# Tuning a nanobody against a plasmid stabilization protein

The target was a plasmid stabilization system protein from Alteromonadaceae bacteria. Its site was a mostly helical surface, mixing hydrophobic and acidic side chains, next to a strand near the N-terminus.

Target sequence: MPVYRLTNAADEDLEKIIRYGIRHFGESSAIEFYEGLLSVLNAITNSPDQYPFAFTAHEKFQKAVYESYAVFFVQKPEYIEITRVLRKENYNQLLD

Starting nanobody: EVQLVESGGGLVQAGGSLRLSCVASGITYDLNGMAWYRQPPGNERDWVATILVSVTLYADSVKGRFTVSRDNAKNTLYLQMNSLEPEDTATYYCWDFFSQIWGQGTLVTVSS

The two are predicted to dock like this:
């Protein structure tokens, strides 16, 4: 069964998303949103090749969209590495 | 295969404390979303607490009395239960959001 791991940056991205959701939309909404996000991670690990590629000057990675966020990942030999989880207004910072 | 095994249940007097453990085995991914649920005798399973990364959330009925925590080195989720009441009597289950697997449960009985 394919597995995933989070980079430190992706872990921090997720924590910020959770805390923002709790502050602005409430605990129930934040839990529901995160549950949906983990479902996307599950889908990525099961069928990673269906997701489009994205590039920087030196790196190739893939992107899966969930609501107003994108999950960025790289396929490693034994796992999927989740590198960032960013809102749409922050996508350009990654691609720069 | 991922398995969740709860332990630490038992009989305790009202006002007492108990710590439950949920050991996750066969894990090949980061544990980033887990929860505790409980099923009182003859009733449906109710949400108790959730941990998302480092953020913890609790049902109103247990806030201030229960604390969820995680030890990633041991792949273990904890539920510290203080000031226990007879209404806390239930079988307690852990749930992993990613794998969508339940543990077998551990029975907590709180006597008055």
């Amino acid at each position: 069964m394919p597995v995933y791991r989070l980079t430190n940056a992706a872990d921090e991205d997720l924590e910020k998303i959770i805390r923002y959701g709790i502050r602005h939309f409430g605990e129930s909404s934040a839990i529901e949103f995160y549950e949906g996000l983990l479902s996307v991670l599950n889908a990525i690990t099961n069928s990673p090749d269906q997701y489009p590629f994205a590039f920087t000057a030196h790196e190739k990675f893939q992107k899966a969209v969930y609501e107003s966020y994108a999950v960025f990942f790289v396929q490693k030999p034994e796992y999927i590495e989740i590198t960032r989880v960013l809102r749409k207004e922050n996508y350009n910072q990654l691609l720069d | 295969e991922v398995q969740l095994v709860e332990s630490g249940g038992g009989l305790v007097q009202a006002g007492g404390s108990l710590r439950l453990s949920c050991v996750a085995s066969g894990i090949t991914y980061d544990l980033n979303g887990m929860a505790w649920y409980r099923q009182p005798p003859g009733n449906e399973r109710d949400w108790v607490a959730t941990i998302l990364v480092s953020v913890t959330l609790y049902a109103d009925s247990v806030k201030g009395r229960f604390t969820v925590s995680r030890d990633n080195a041991k792949n273990t989720l904890y539920l510290q239960m203080n000031s226990l009441e007879p209404e806390d009597t239930a079988t307690y289950y852990c749930w992993d959001f990613f794998s969508q697997i339940w543990g077998q449960g551990t029975l907590v009985t709180v006597s008055s």

Every structure and binding outcome here came from computation, not experiment. Each mutant was built on the best design so far, the working design, and compared with it. Substitutions always refer to the nanobody, whose binding loops are CDR1, CDR2 and CDR3. Numbering is sequential along each chain.

## 1. p.Ser54Asp and p.Leu57Ala

In CDR2, Ser54 hydrogen-bonded to target Glu15, while Leu57 rested against target Ile22, Glu27 and Ile31. One would expect this mutant to bind far more weakly than the starting design. It could not be placed reliably on the target. Charge repulsion from Glu15, lost leucine packing or both may have been responsible.

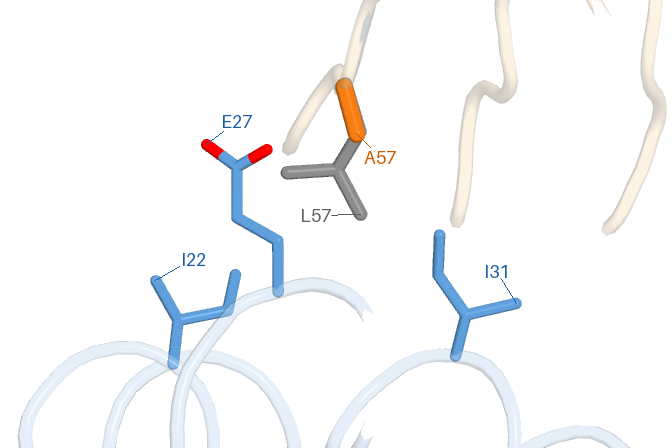
The p.Leu57Ala substitution, overlaid on the earlier pose near target Ile22, Glu27 and Ile31, with the old side chain gray, the new orange and the target's blue. In every panel, a dashed line is a polar contact in that particular model; a bond that most other predictions lack is treated as absent in the text.

## 2. p.Ser54Thr

Here only Ser54, the partner of target Glu15, changed. Under p.Ser54Thr, predicted affinity fell sharply, and no dependable binding geometry emerged. Threonine retains a hydroxyl but branches right beside the backbone, which this part of the loop may not have accommodated.

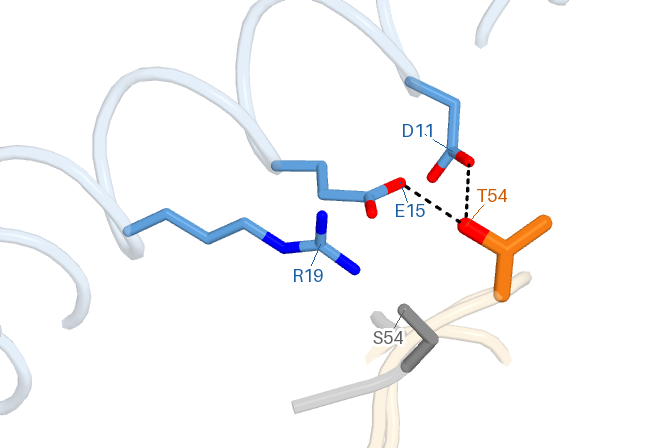
The p.Ser54Thr substitution near target Asp11, Glu15 and Arg19.

## 3. p.Phe97Met and p.Gln100Lys

In CDR3, Phe97 touched target Ile31, Glu35 and Leu38, while Gln100 had no lasting contact. Introducing the pair was predicted to raise binding, and both entered the working design. Met97 lay against target Tyr34, Glu35 and Leu38, and Lys100 formed a salt bridge with Glu35. Flexible packing and charge pairing could each have helped.

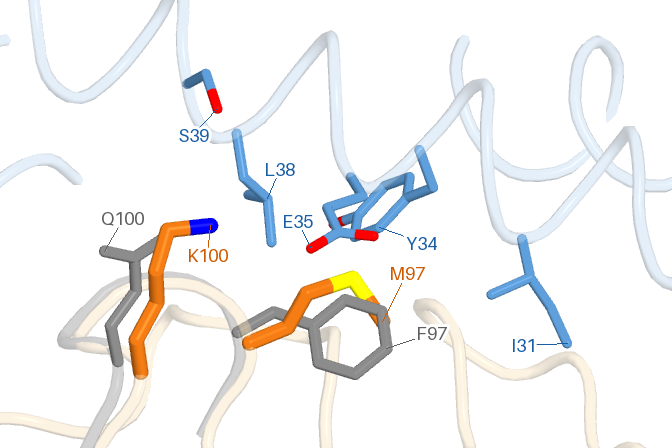
The p.Phe97Met and p.Gln100Lys substitutions near target Ile31, Tyr34, Glu35 and Leu38.

## 4. p.Thr28Arg and p.Val55Phe

Thr28 in CDR1 grazed target Val3, and Val55 in CDR2 met target Ile18 and Arg19. In terms of predicted binding, the pair was a large step backward. Both side chains grew, so crowding was plausible, but the model was too uncertain to implicate either.

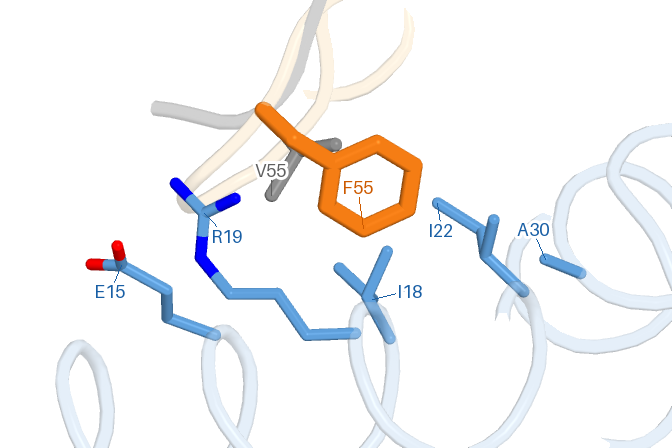
The p.Val55Phe substitution, overlaid on the earlier pose near target Glu15, Ile18, Arg19 and Ile22.

## 5. p.Met97Val

Met97 in CDR3 spanned target Tyr34, Glu35 and Leu38. One would expect the valine mutant to bind far more weakly than the working design. Val97 kept only the Glu35 contact, probably because it was too short to reach the hydrophobic neighbors on that helix.

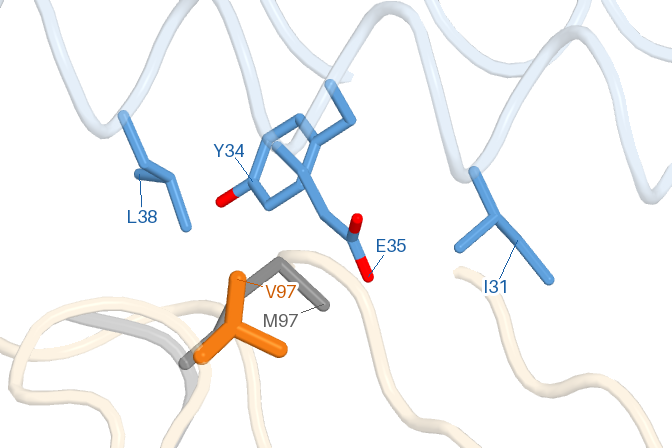
The p.Met97Val substitution near target Ile31, Tyr34, Glu35 and Leu38.

## 6. p.Ser54Gly

Ser54 still hydrogen-bonded to target Glu15. Under p.Ser54Gly, computed affinity went up, and glycine was carried forward. Its backbone hydrogen-bonded to target Arg19. Nanobody Thr28 and Phe98 gained contacts with target Val3 and Pro2, respectively, while nanobody Leu52 left target Ile31. Glycine's backbone freedom may have let the loop settle more comfortably.

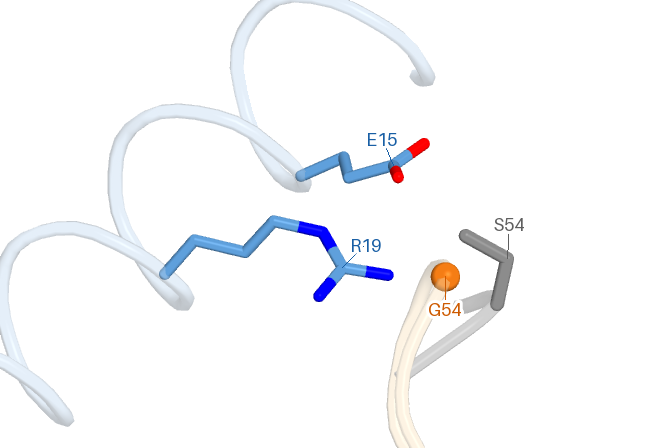
The p.Ser54Gly substitution near target Glu15 and Arg19.

## 7. p.Phe98Leu

Phe98 in CDR3 nestled among target Pro2, Tyr4, Leu41 and Asn42. Introducing leucine was predicted to lower binding. Leu98 traded target Leu41 for Leu38, and nanobody framework residue Trp47 lost target Ile31. The broad aromatic ring probably filled this space better.

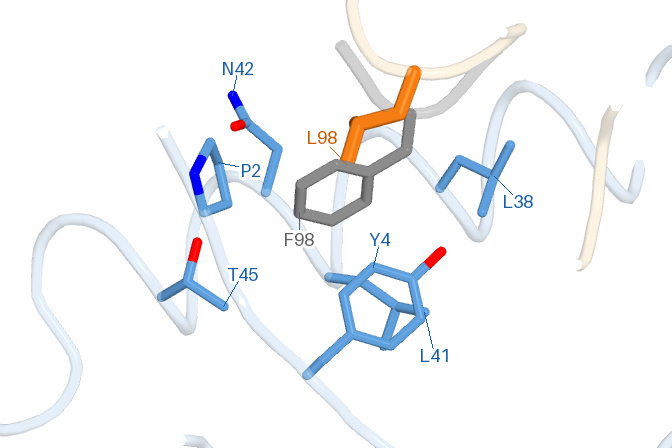
The p.Phe98Leu substitution near target Pro2, Tyr4, Leu38, Leu41 and Asn42.

## 8. p.Thr50Ser and p.Gly54Leu

In CDR2, Thr50 brushed target Ile31, and the Gly54 backbone bonded to target Arg19. In terms of modelled binding, the pair was neither a gain nor a loss, and was not kept. Ser50 stayed peripheral, while Leu54 leaned on target Glu15. Leucine's acceptance suggested that threonine's problem had been its branch point rather than its size.

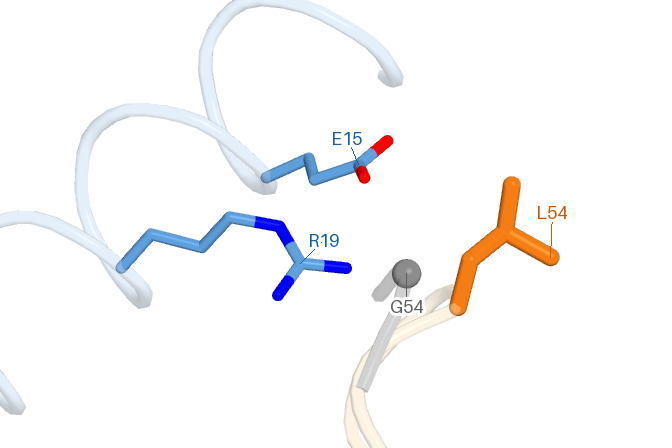
The p.Gly54Leu substitution near target Glu15 and Arg19.

## 9. p.Met97Phe

This reversion replaced Met97, then touching target Glu35 and Leu38. One would expect the mutant to bind more weakly than the working design. Phe97 additionally reached target Ile31, but neighboring Phe98 lost target Pro2. With Lys100 unchanged, this isolated a benefit of methionine, perhaps its ability to bend along the helix.

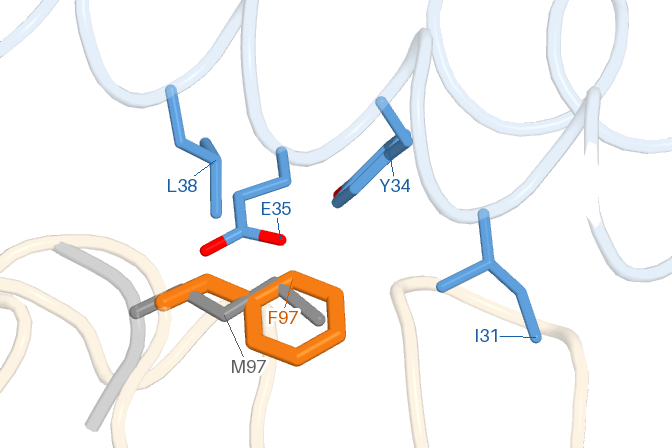
The p.Met97Phe substitution near target Ile31, Tyr34, Glu35 and Leu38.

## 10. p.Asp30Ala

Asp30 in CDR1 sat near another negative charge, target Asp11. Under p.Asp30Ala, predicted affinity went down. Ala30 only skimmed target Tyr4, and nanobody Phe98 lost target Pro2. Relieving repulsion might have seemed helpful, and the contacts did not clearly explain the decline.

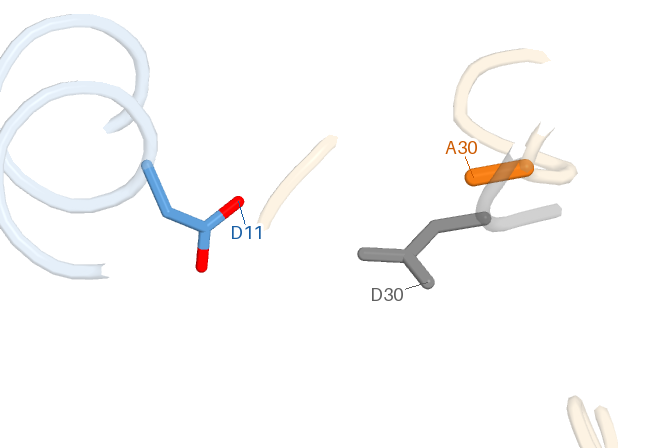
The p.Asp30Ala substitution near target Asp11.

## 11. p.Leu57Ser

Leu57 in CDR2 covered target Ile22, Glu27 and Ile31. Introducing serine was predicted to lower binding. Ser57 retained only Glu27, suggesting that a small polar group was a poor cover for the hydrophobic isoleucines.

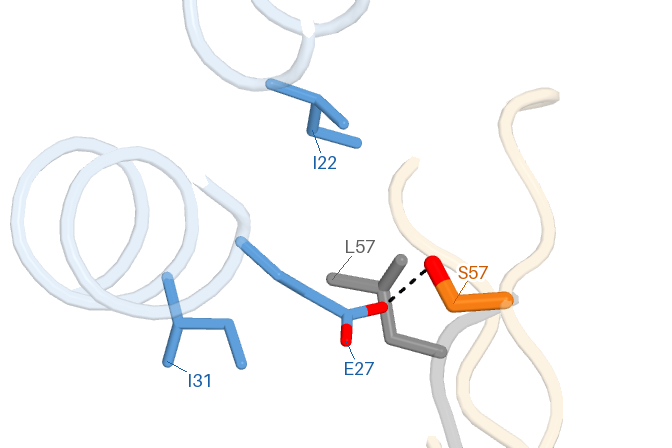
The p.Leu57Ser substitution near target Ile22, Glu27 and Ile31.

## 12. p.Val55Tyr and p.Leu57Ile

Val55 touched target Arg19 and Ile22, while Leu57 met target Ile22, Glu27 and Ile31. In terms of computed binding, the pair was about level with the working design, which stayed. Tyr55 added target Ile18, Ile57 released target Ile22, and Gly54 lost its bond to target Arg19. Gains and losses may have cancelled.

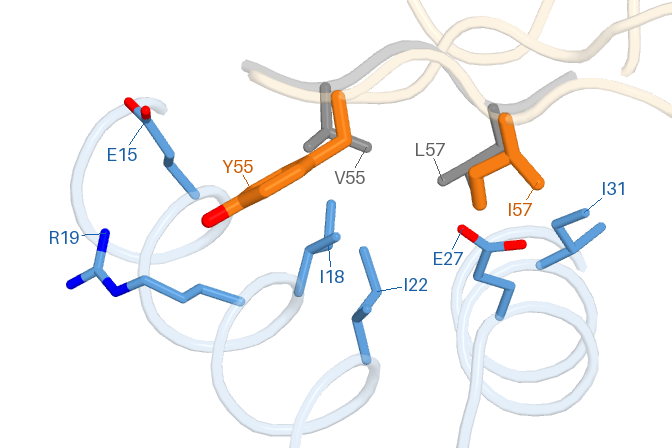
The p.Val55Tyr and p.Leu57Ile substitutions near target Ile18, Arg19, Ile22, Glu27 and Ile31.

## 13. p.Phe98Arg

The Phe98 ring contacted target Pro2, Tyr4, Leu41 and Asn42. One would expect the arginine mutant to bind more weakly. Arg98 hydrogen-bonded to target Asn42 and reached Leu38, but lost Pro2 and Leu41. Nanobody Tyr29 and Trp47 also lost packing. The new bond apparently could not offset placing a charge in a largely hydrophobic patch.

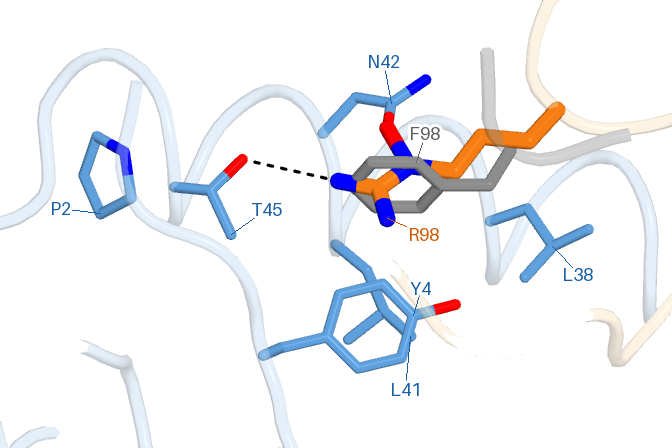
The p.Phe98Arg substitution near target Pro2, Tyr4, Leu38, Leu41 and Asn42.

## 14. p.Asn32His and p.Met97Phe

Asn32 in CDR1 lightly touched target Leu6, Asp11, Tyr34 and Leu38, while Met97 met target Glu35 and Leu38. Under these substitutions, modelled affinity went down. His32 hydrogen-bonded to target Tyr4 and, through its backbone, Tyr34, while Phe97 added target Ile31. Phenylalanine had already been unfavorable alone, so histidine's own effect remained unclear.

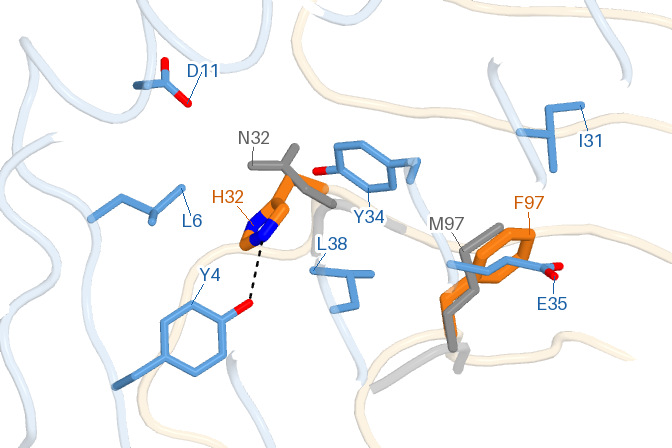
The p.Asn32His and p.Met97Phe substitutions near target Tyr4, Leu6, Ile31, Tyr34 and Leu38.

## 15. p.Asn32Trp and p.Val55Phe

Asn32 lay loosely beside target Leu6, Asp11, Tyr34 and Leu38, and Val55 touched target Arg19 and Ile22. Introducing both aromatics was predicted to lower binding greatly. Trp32 reached target Tyr4, Leu6 and Leu41, and Phe55 added target Glu15 and Ile18. However, nanobody Val53 lost target Leu14 and Tyr34, as though the added bulk had lifted it away.

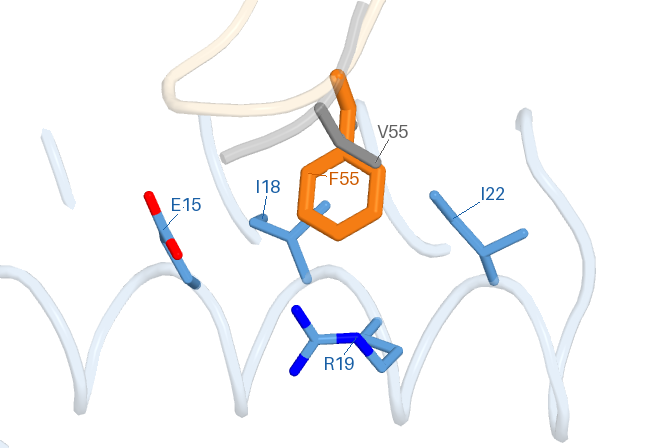
The p.Val55Phe substitution near target Glu15, Ile18, Arg19 and Ile22.

## 16. p.Leu52Tyr

Leu52 in CDR2 sat against target Ile18 and Tyr34. In terms of predicted binding, tyrosine was a major step backward. No trustworthy arrangement of the complex emerged, so a poor fit for the larger, more polar ring remained only a guess.

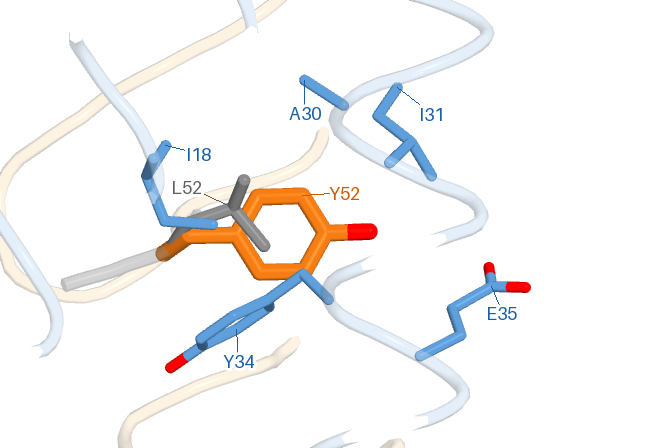
The p.Leu52Tyr substitution near target Ile18, Ala30, Ile31 and Tyr34.

## 17. p.Val53Pro

Val53 in CDR2 touched target Asp11, Leu14, Glu15 and Tyr34. One would expect the proline mutant to bind more tightly, and it became the working design. Pro53 exchanged target Asp11 for Ile18, and neighboring Leu52 gained target Ala30 and Ile31, although Gly54 lost its hydrogen bond. Proline may have fixed the loop in a shape suited to this hydrophobic surface.

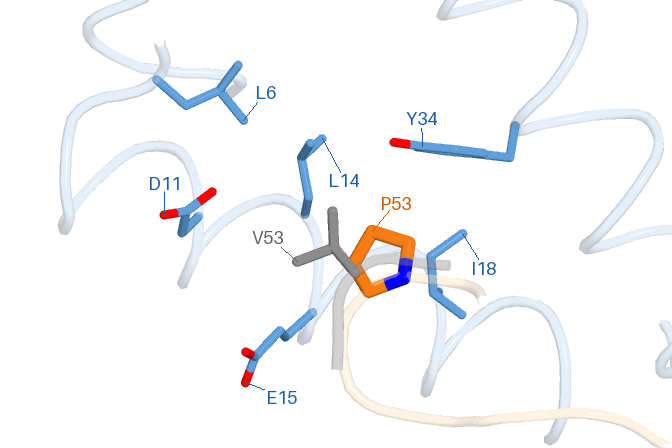
The p.Val53Pro substitution near target Asp11, Leu14, Glu15, Ile18 and Tyr34.

## 18. p.Pro53Ala

Pro53 fitted against target Leu14, Glu15, Ile18 and Tyr34. Under p.Pro53Ala, predicted affinity dropped steeply. Ala53 kept only Leu14 and Tyr34. Smaller than either valine or proline, alanine probably left the space underfilled while also giving up the ring's rigidity.

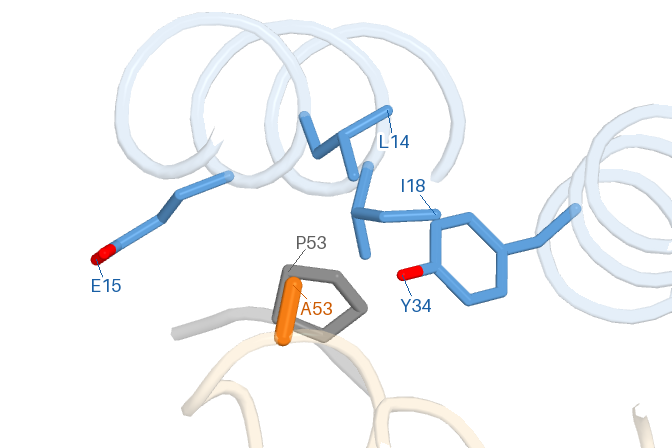
The p.Pro53Ala substitution near target Leu14, Glu15, Ile18 and Tyr34.

## What this target wants from a binder

The best design carried p.Val53Pro, p.Ser54Gly, p.Phe97Met and p.Gln100Lys. It had a confidently modelled interface and was predicted to bind far better than the starting nanobody.

Final sequence: EVQLVESGGGLVQAGGSLRLSCVASGITYDLNGMAWYRQPPGNERDWVATILPGVTLYADSVKGRFTVSRDNAKNTLYLQMNSLEPEDTATYYCWDMFSKIWGQGTLVTVSS

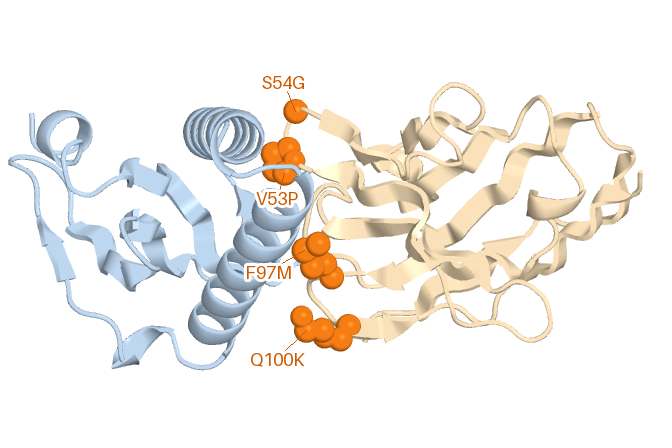
The final complex, with the target pale blue, the nanobody pale orange and the changed side chains as orange spheres.

The predictions favored closely fitted hydrophobic side chains. In CDR2, Leu52, Pro53 and Leu57 covered the target surface formed by Leu14, Ile18, Ile22, Ile31 and Tyr34, with glycine preferred over serine at nanobody position 54. In CDR3, flexible Met97 lay along target Tyr34, Glu35 and Leu38, and aromatic Phe98 filled the patch around target Tyr4 and Leu41. Lys100 paired with target Glu35, though it was never tested alone. In CDR1, Thr28 and Tyr29 rested on the target's N-terminal segment, and Asp30 was preferred over alanine.

The predictions argued against small residues at nanobody positions 53 and 57, tyrosine at 52, threonine at 54, valine or phenylalanine at 97, and leucine or arginine at 98. Bulky pairs at 28 and 55, or 32 and 55, also fared poorly. Overall, fit appeared to matter more than added contacts.